Client: A tyrosine on a strand, beside a leucine-rich helix, marks this site on putative uridine kinase C227.14 from Schizosaccharomyces pombe. The binder is a nanobody, numbered sequentially along its chain.

The target: MALQVDAPDVSSYDELYNRAVELLKHQQRVLIGLAGGPGSGKSTLCAILAKAWNERFGSEIVKIIPMDGFHYSLEELDRFDNPEKARALRGAEWTFDADLFYSLVRLMKKITDRELYAPSFDHAIGDPVVDDICVEPKNRILIFEGNYLLLNKPPWSDACKLYDIKAYLPVEHSVARARVAHRHLVSGLCATEEEAIERTDRNDMINLTFVEKNMVTPDIVLQQLRLKTVKTSSL

The starting nanobody: QWQLVESGGGLVQAGGSLRLSCTASGFTFIRYYMGWYRQTAGNEREWVAFITYGGNTIYADSVKGRFTISRDNAKNTVYLQMNSLKPEDTAVYYCAAIPEESGDYDHWGQGTPVTVSS

The predicted pose of the binder on its target:
Amino acid sequence: MALQVDAPDVSSYDELYNRAVELLKHQQRVLIGLAGGPGSGKSTLCAILAKAWNERFGSEIVKIIPMDGFHYSLEELDRFDNPEKARALRGAEWTFDADLFYSLVRLMKKITDRELYAPSFDHAIGDPVVDDICVEPKNRILIFEGNYLLLNKPPWSDACKLYDIKAYLPVEHSVARARVAHRHLVSGLCATEEEAIERTDRNDMINLTFVEKNMVTPDIVLQQLRLKTVKTSSL
Amino acid sequence: QWQLVESGGGLVQAGGSLRLSCTASGFTFIRYYMGWYRQTAGNEREWVAFITYGGNTIYADSVKGRFTISRDNAKNTVYLQMNSLKPEDTAVYYCAAIPEESGDYDHWGQGTPVTVSS
């Protein structure tokens, strides 16, 4: 008797994969800008796609570069005019180093024949880690993912001109709100459900609305990740 | 206004050493990769070395082991230590913040010429 388990259904994203692979016939590197607001599940989706596409291709052709690494550090936020406000509203567009992000997108597009580095974000420390992500020539598909990648505001909008494919992962507001509030509670950012909901409403949901109102048109609108039942002879 | 000023070039015998400097102003130096390029007459500029804002270094194969790039963020200065120089290293050397904004010439200095005699 075969066991049945739920697994991510990545077939819904075949259009995105096929467009990227087709471009690789004509260029060394393909840049995908994958945007979604807070609570959209974009980070989880990107991780699942990278694993599936690397397995399908047979090498580490996909590298993910999360926008989280481009947060201003806490030390940098402390030099803002109102540091308490800057820390409280961390995650808003203006709390990211958009100029550094745009500089690195240009770099990754232009230079494909040597290793380059991007920052990551360490959730245990709560701060960026300089040069933590290594991008190598074999990484021919780069997925940049984050809230503001398709924002119609310079320099984010300048970076949009460099993505080969602009993808957007929409999320219903009630789903986003529930997901983000839960994340704040389980991460220890908030001590109570009431605090988590209040923080979500005053920060994350405002940021989601800002993105939705100020976004360039994507090339592809993605569906939320679904599960499918698969048969397996083992666990 | 962005400014990059190279210095330290000159005439040196093969096997010798030179240290180039590039001082930057008008932009946030610590937020950029810095690099050195070189150009011989009638040819396109070729990449020599990069240094990330975190201090990782990356070299072209032709100079690896002989050249060392470094940066001093407090002085907004990037250096290129060139050892074991060869006549093939003869070029005008330019520094740049990488990638160059729009390819505008104003983001490159005038360069510093290096001549390596045989």

Consultant: Every structure and binding effect here comes from computation, not experiment. Each candidate is compared with the template, meaning the best design so far.

Client: Does E101S, in CDR3, make this nanobody a better binder?

Consultant: No, it's predicted to be about the same. Neither version settles into a reliable position on the target, so there are no contacts to compare.

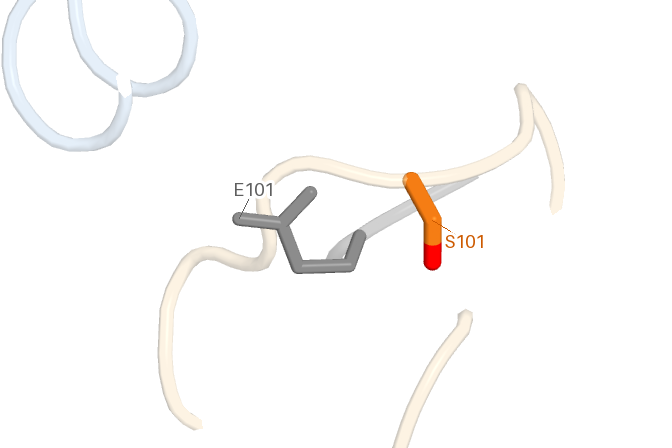
E101S, with the old binder overlaid on the new pose, the old side chain gray, the new one orange and no target residue near enough to appear in blue. These views use one predicted model apiece and draw its polar contacts as dashes; a bond that most other predictions lack is treated as absent in the text.

Client: Does I58W, in CDR2, improve complementarity at the interface?

Consultant: No, predicted binding worsens. Tryptophan is much bulkier than isoleucine, but with neither version placed convincingly, the cause is unclear.

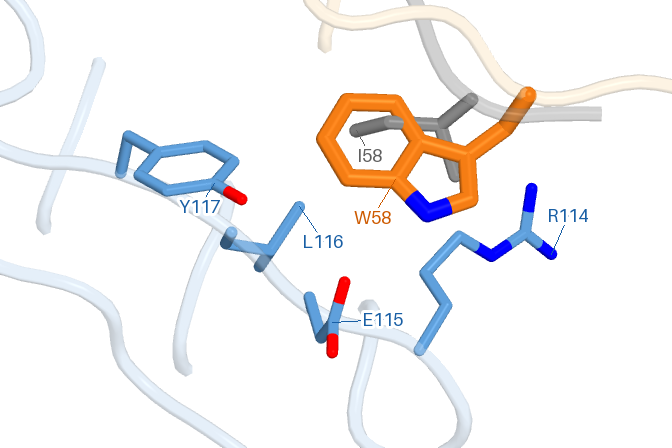
I58W with target residues R114, E115, L116 and Y117.

Client: Does E101P tend to improve or spoil binding?

Consultant: It's predicted to improve it greatly, and this becomes the template. The binder now takes a definite position, although P101 only grazes target R106. Since serine also removes the charge without helping, I infer that proline's rigid backbone holds CDR3 in a useful shape.

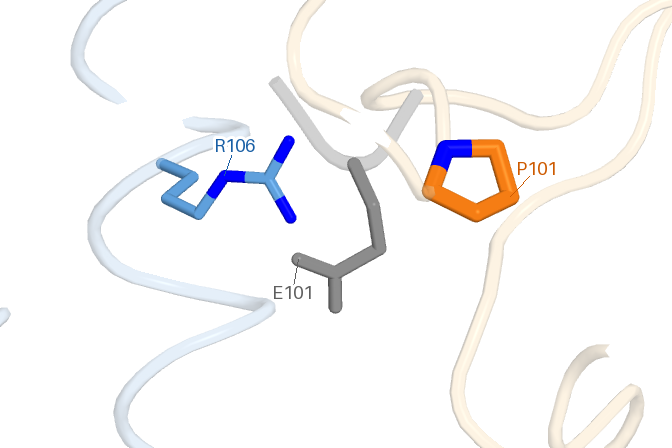
E101P with target residue R106.

Client: Would I58H+E100W bind better or worse than the template?

Consultant: Far worse, by prediction. In the template, binder I58 rests against target E115, while E100 in CDR3 forms a salt bridge with target K110 and a backbone hydrogen bond to R106. After the swaps, the binder has no dependable placement. Losing that charge pair may matter, but neither swap is isolated.

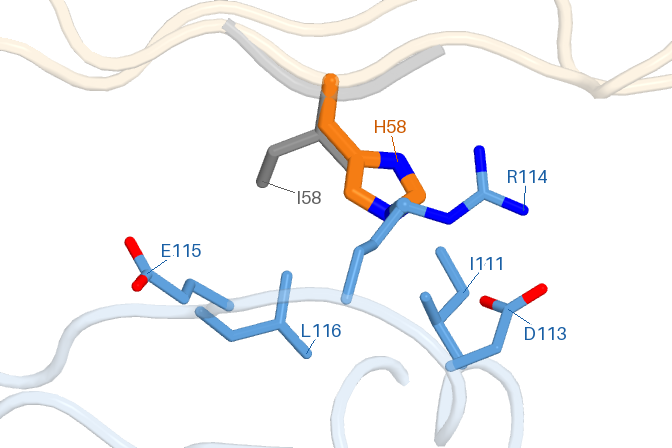
I58H, with the old binder overlaid on the new pose, and target residues I111, R114, E115 and L116.

Client: What's the effect of F50Q+N56Q, both in CDR2?

Consultant: Neutral, as modelled. Binder F50 lies against target I111 and R114, whereas Q50 hydrogen-bonds to R114 and the E115 backbone. Binder N56 touches target Y117 and hydrogen-bonds to D131, whereas Q56 bonds to Y117. Binder Y37 also gains a hydrogen bond to R114. The new polar contacts seem only to offset those lost, so the template stays.

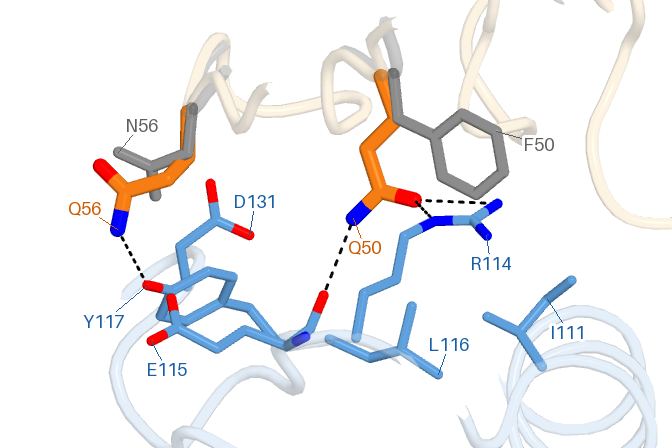
F50Q+N56Q with target residues I111, R114, E115, Y117 and D131.

Client: Could N56M+P101E weaken the interaction?

Consultant: Yes, it's expected to weaken it severely. Binder N56's contacts with target Y117 and D131 give way to an uncertain placement of the whole nanobody. Undoing the helpful proline is the likely cause, though methionine may contribute.

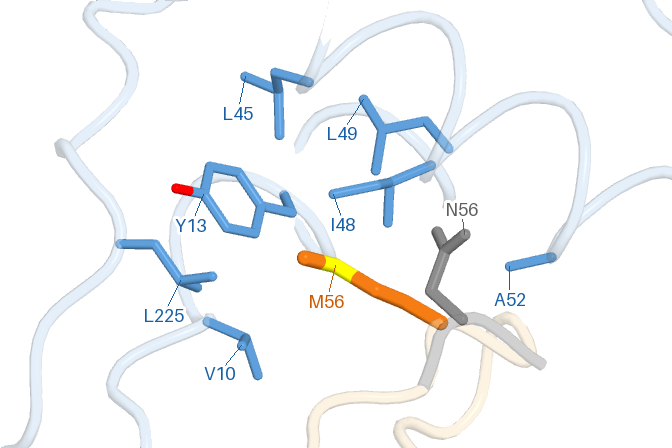
N56M, with the old binder overlaid on the new pose, and target residues including Y13, L45, I48 and L49.

Client: Does I30R+N56K make it a better binder?

Consultant: Yes, a far better one in the predictions, and both swaps enter the template. Binder K56 still lies against target Y117 and D131, without asparagine's hydrogen bond, and F50 gains contact with target L116. Position 30, in CDR1, has no consistent partner before or after. Positive charge may suit the site's acidic residues, but the contacts don't explain so large a gain or show which swap supplies it.

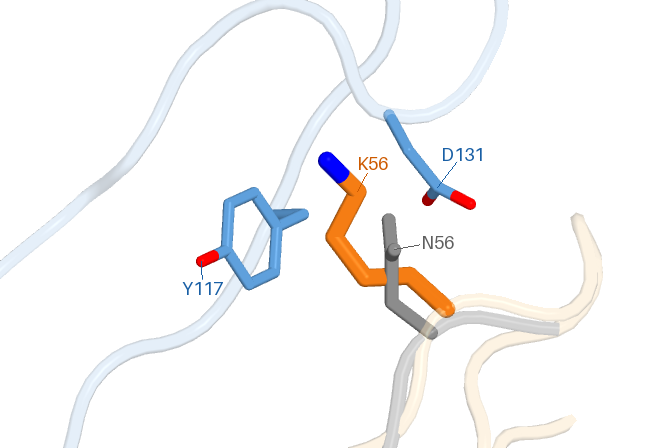
N56K with target residues Y117 and D131.

Client: Does R31L, in CDR1, improve the fit to the target?

Consultant: No, computed binding is essentially unchanged. Leucine keeps arginine's contacts with target D99 and L100 and its backbone hydrogen bond to S103. It loses the salt bridge to target D97, but binder R30 takes that over, which may compensate. R31 stays.

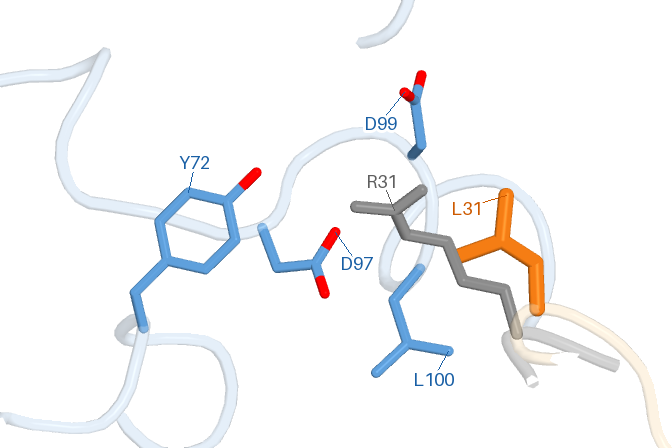
R31L with target residues Y72, D97, D99 and L100.

Client: Does Y53L, in CDR2, tend to help or spoil binding?

Consultant: It seems to do neither in the predictions. Binder Y53 sits against target L100, L104, P119 and V130, while leucine only brushes that patch. Meanwhile, binder R30 gains salt bridges to target E76 and D97, and R31 to D99, perhaps balancing the looser packing.

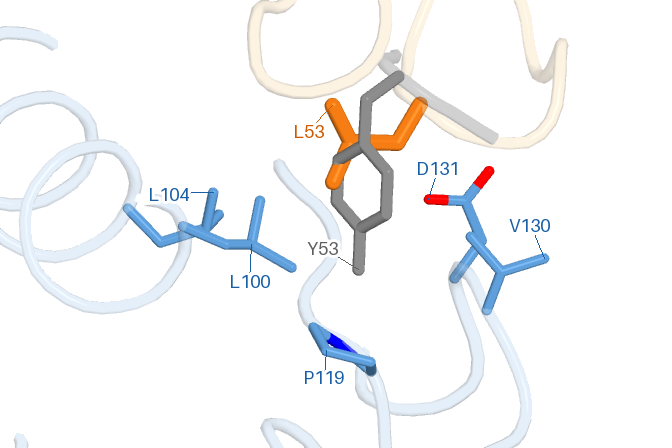
Y53L with target residues L100, L104, P119, V130 and D131.

Client: Would Y53W bind better or worse than the template?

Consultant: Worse, as modelled. Tryptophan still meets target L100, L104 and V130 but loses P119. Binder R31 loses its packing against target D99 and L100, and R30 approaches the like-charged target R79, although both binder arginines gain salt bridges to E76. The larger ring may be displacing neighbouring CDR1.

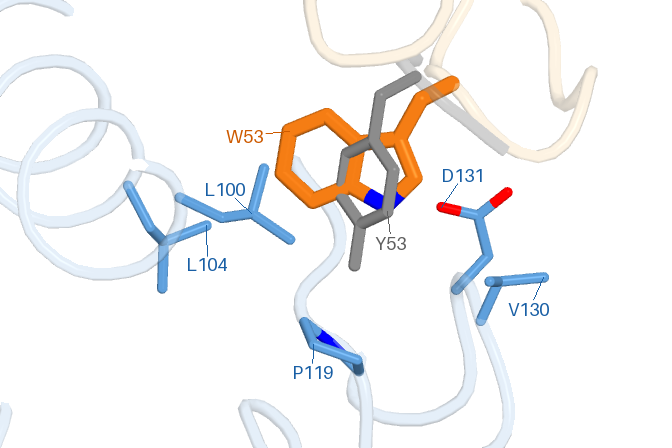
Y53W with target residues L100, L104, P119, V130 and D131.

Client: What's the effect of Y53F?

Consultant: Positive, by prediction, so F53 joins the template. The ring keeps target L100 and L104 while giving up P119 and V130, and binder R30 and R31 gain salt bridges to target D97 and D99, respectively. Those bridges also appear with leucine, so they are unlikely to be the whole reason. Phenylalanine plausibly covers the nonpolar patch better than leucine, without tyrosine's hydroxyl or tryptophan's bulk.

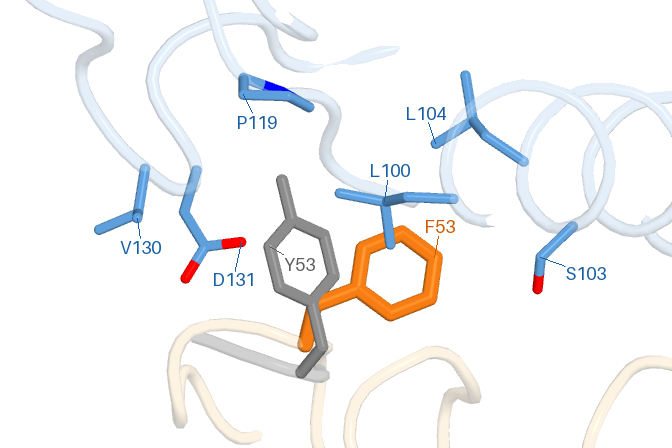
Y53F with target residues L100, S103, L104, P119 and V130.

Client: Could F53Y+D106Q weaken the interaction?

Consultant: Yes, it's predicted to weaken it. Binder Y53 regains target P119, but this reverses a favorable swap. In CDR3, D106's salt bridge with target K110 becomes a hydrogen bond from glutamine, and binder E100 loses its bridge to K110 too. That may add to the cost, though glutamine's share can't be separated.

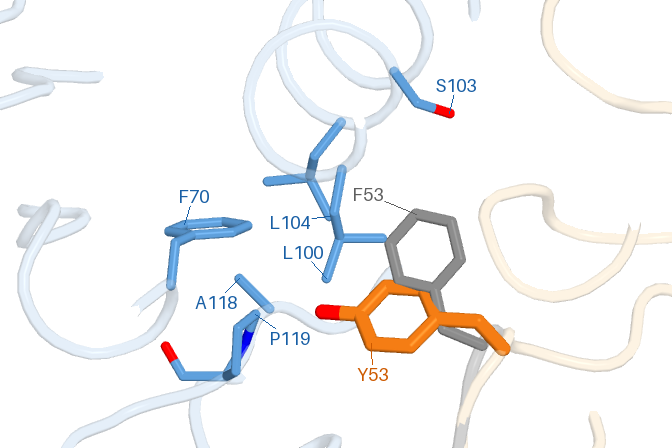
F53Y with target residues F70, L100, L104 and P119.

Client: Does F53S+I98L make it a better binder?

Consultant: No, a worse one, as computed. Serine scarcely reaches target L100 and leaves L104. In CDR3, I98 fits against target L107 and I111, which leucine merely skims. Binder Y33 and Y105 gain packing, but R30, E100 and D106 lose their salt bridges. Poorer nonpolar contact is a reasonable explanation, with either swap possibly responsible.

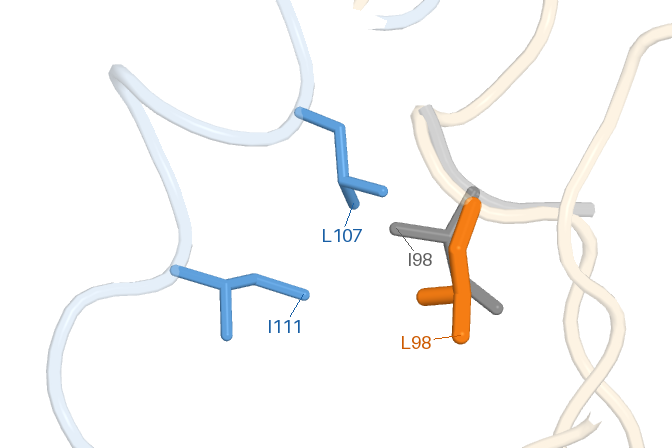
I98L with target residues L107 and I111.

Client: Does D106W improve complementarity with the target?

Consultant: No, predicted binding stays about level. Tryptophan trades the salt bridge with target K110 for packing against K110 and I111. Binder D104 gains a backbone hydrogen bond to K110, while I58 loses contact with target E115. The exchanges appear to cancel, and D106 stays.

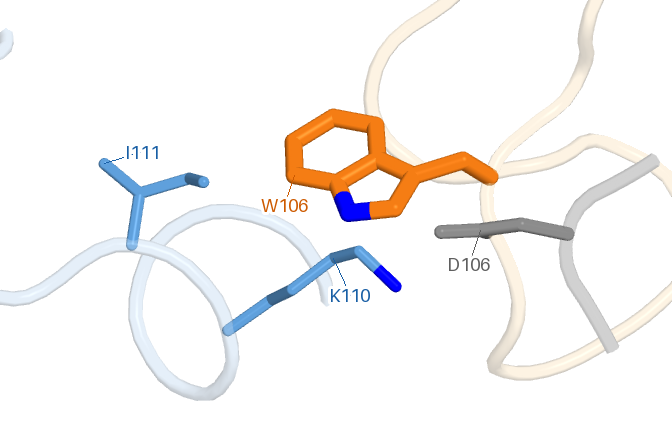
D106W with target residues K110 and I111.

Client: Which candidate ranks best overall?

Consultant: The one carrying I30R+Y53F+N56K+E101P. It has a confidently modelled interface and is predicted to bind far better than the start.

Its sequence: QWQLVESGGGLVQAGGSLRLSCTASGFTFRRYYMGWYRQTAGNEREWVAFITFGGKTIYADSVKGRFTISRDNAKNTVYLQMNSLKPEDTAVYYCAAIPEPSGDYDHWGQGTPVTVSS

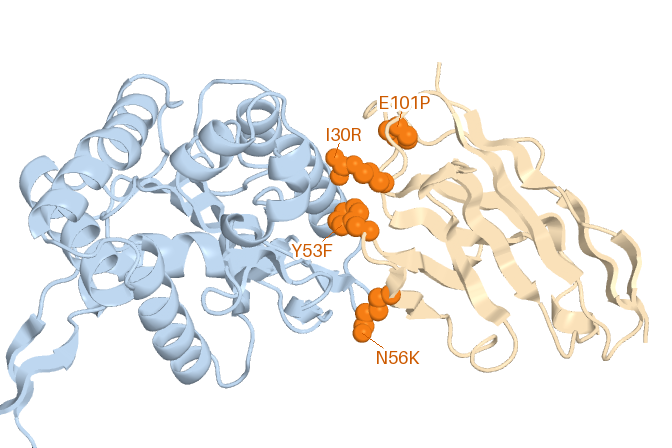
The whole final complex, with the target pale blue, the binder pale orange and side chains that differ from the start as orange spheres.

Client: What does this target want from a binder?

Consultant: The predictions favor nonpolar cover for its leucine-rich helix and the adjoining residues. Binder F53 meets target L100 and L104, while binder Y33, I98 and P99 gather around target L107. Binder F50 covers target I111, R114 and L116, and binder T52, K56 and I58 surround the strand tyrosine, Y117.

Around that core, they favor complementary charges: binder R30 and R31 facing target D97 and D99, and binder E100 and D106 facing target K110. R30 and K56 are supported only as a pair. Some contacts are exchangeable, since leucine at 31, tryptophan at 106 and paired glutamines at 50 and 56 each leave predicted binding similar.

The clearest predicted preferences are proline at binder position 101, probably for loop shape, and a moderate, nonpolar ring at 53. The predictions argue against glutamate or serine at 101, tryptophan at 53 and, with less structural support, tryptophan at 58. They also disfavor the combinations I58H+E100W, F53Y+D106Q and F53S+I98L.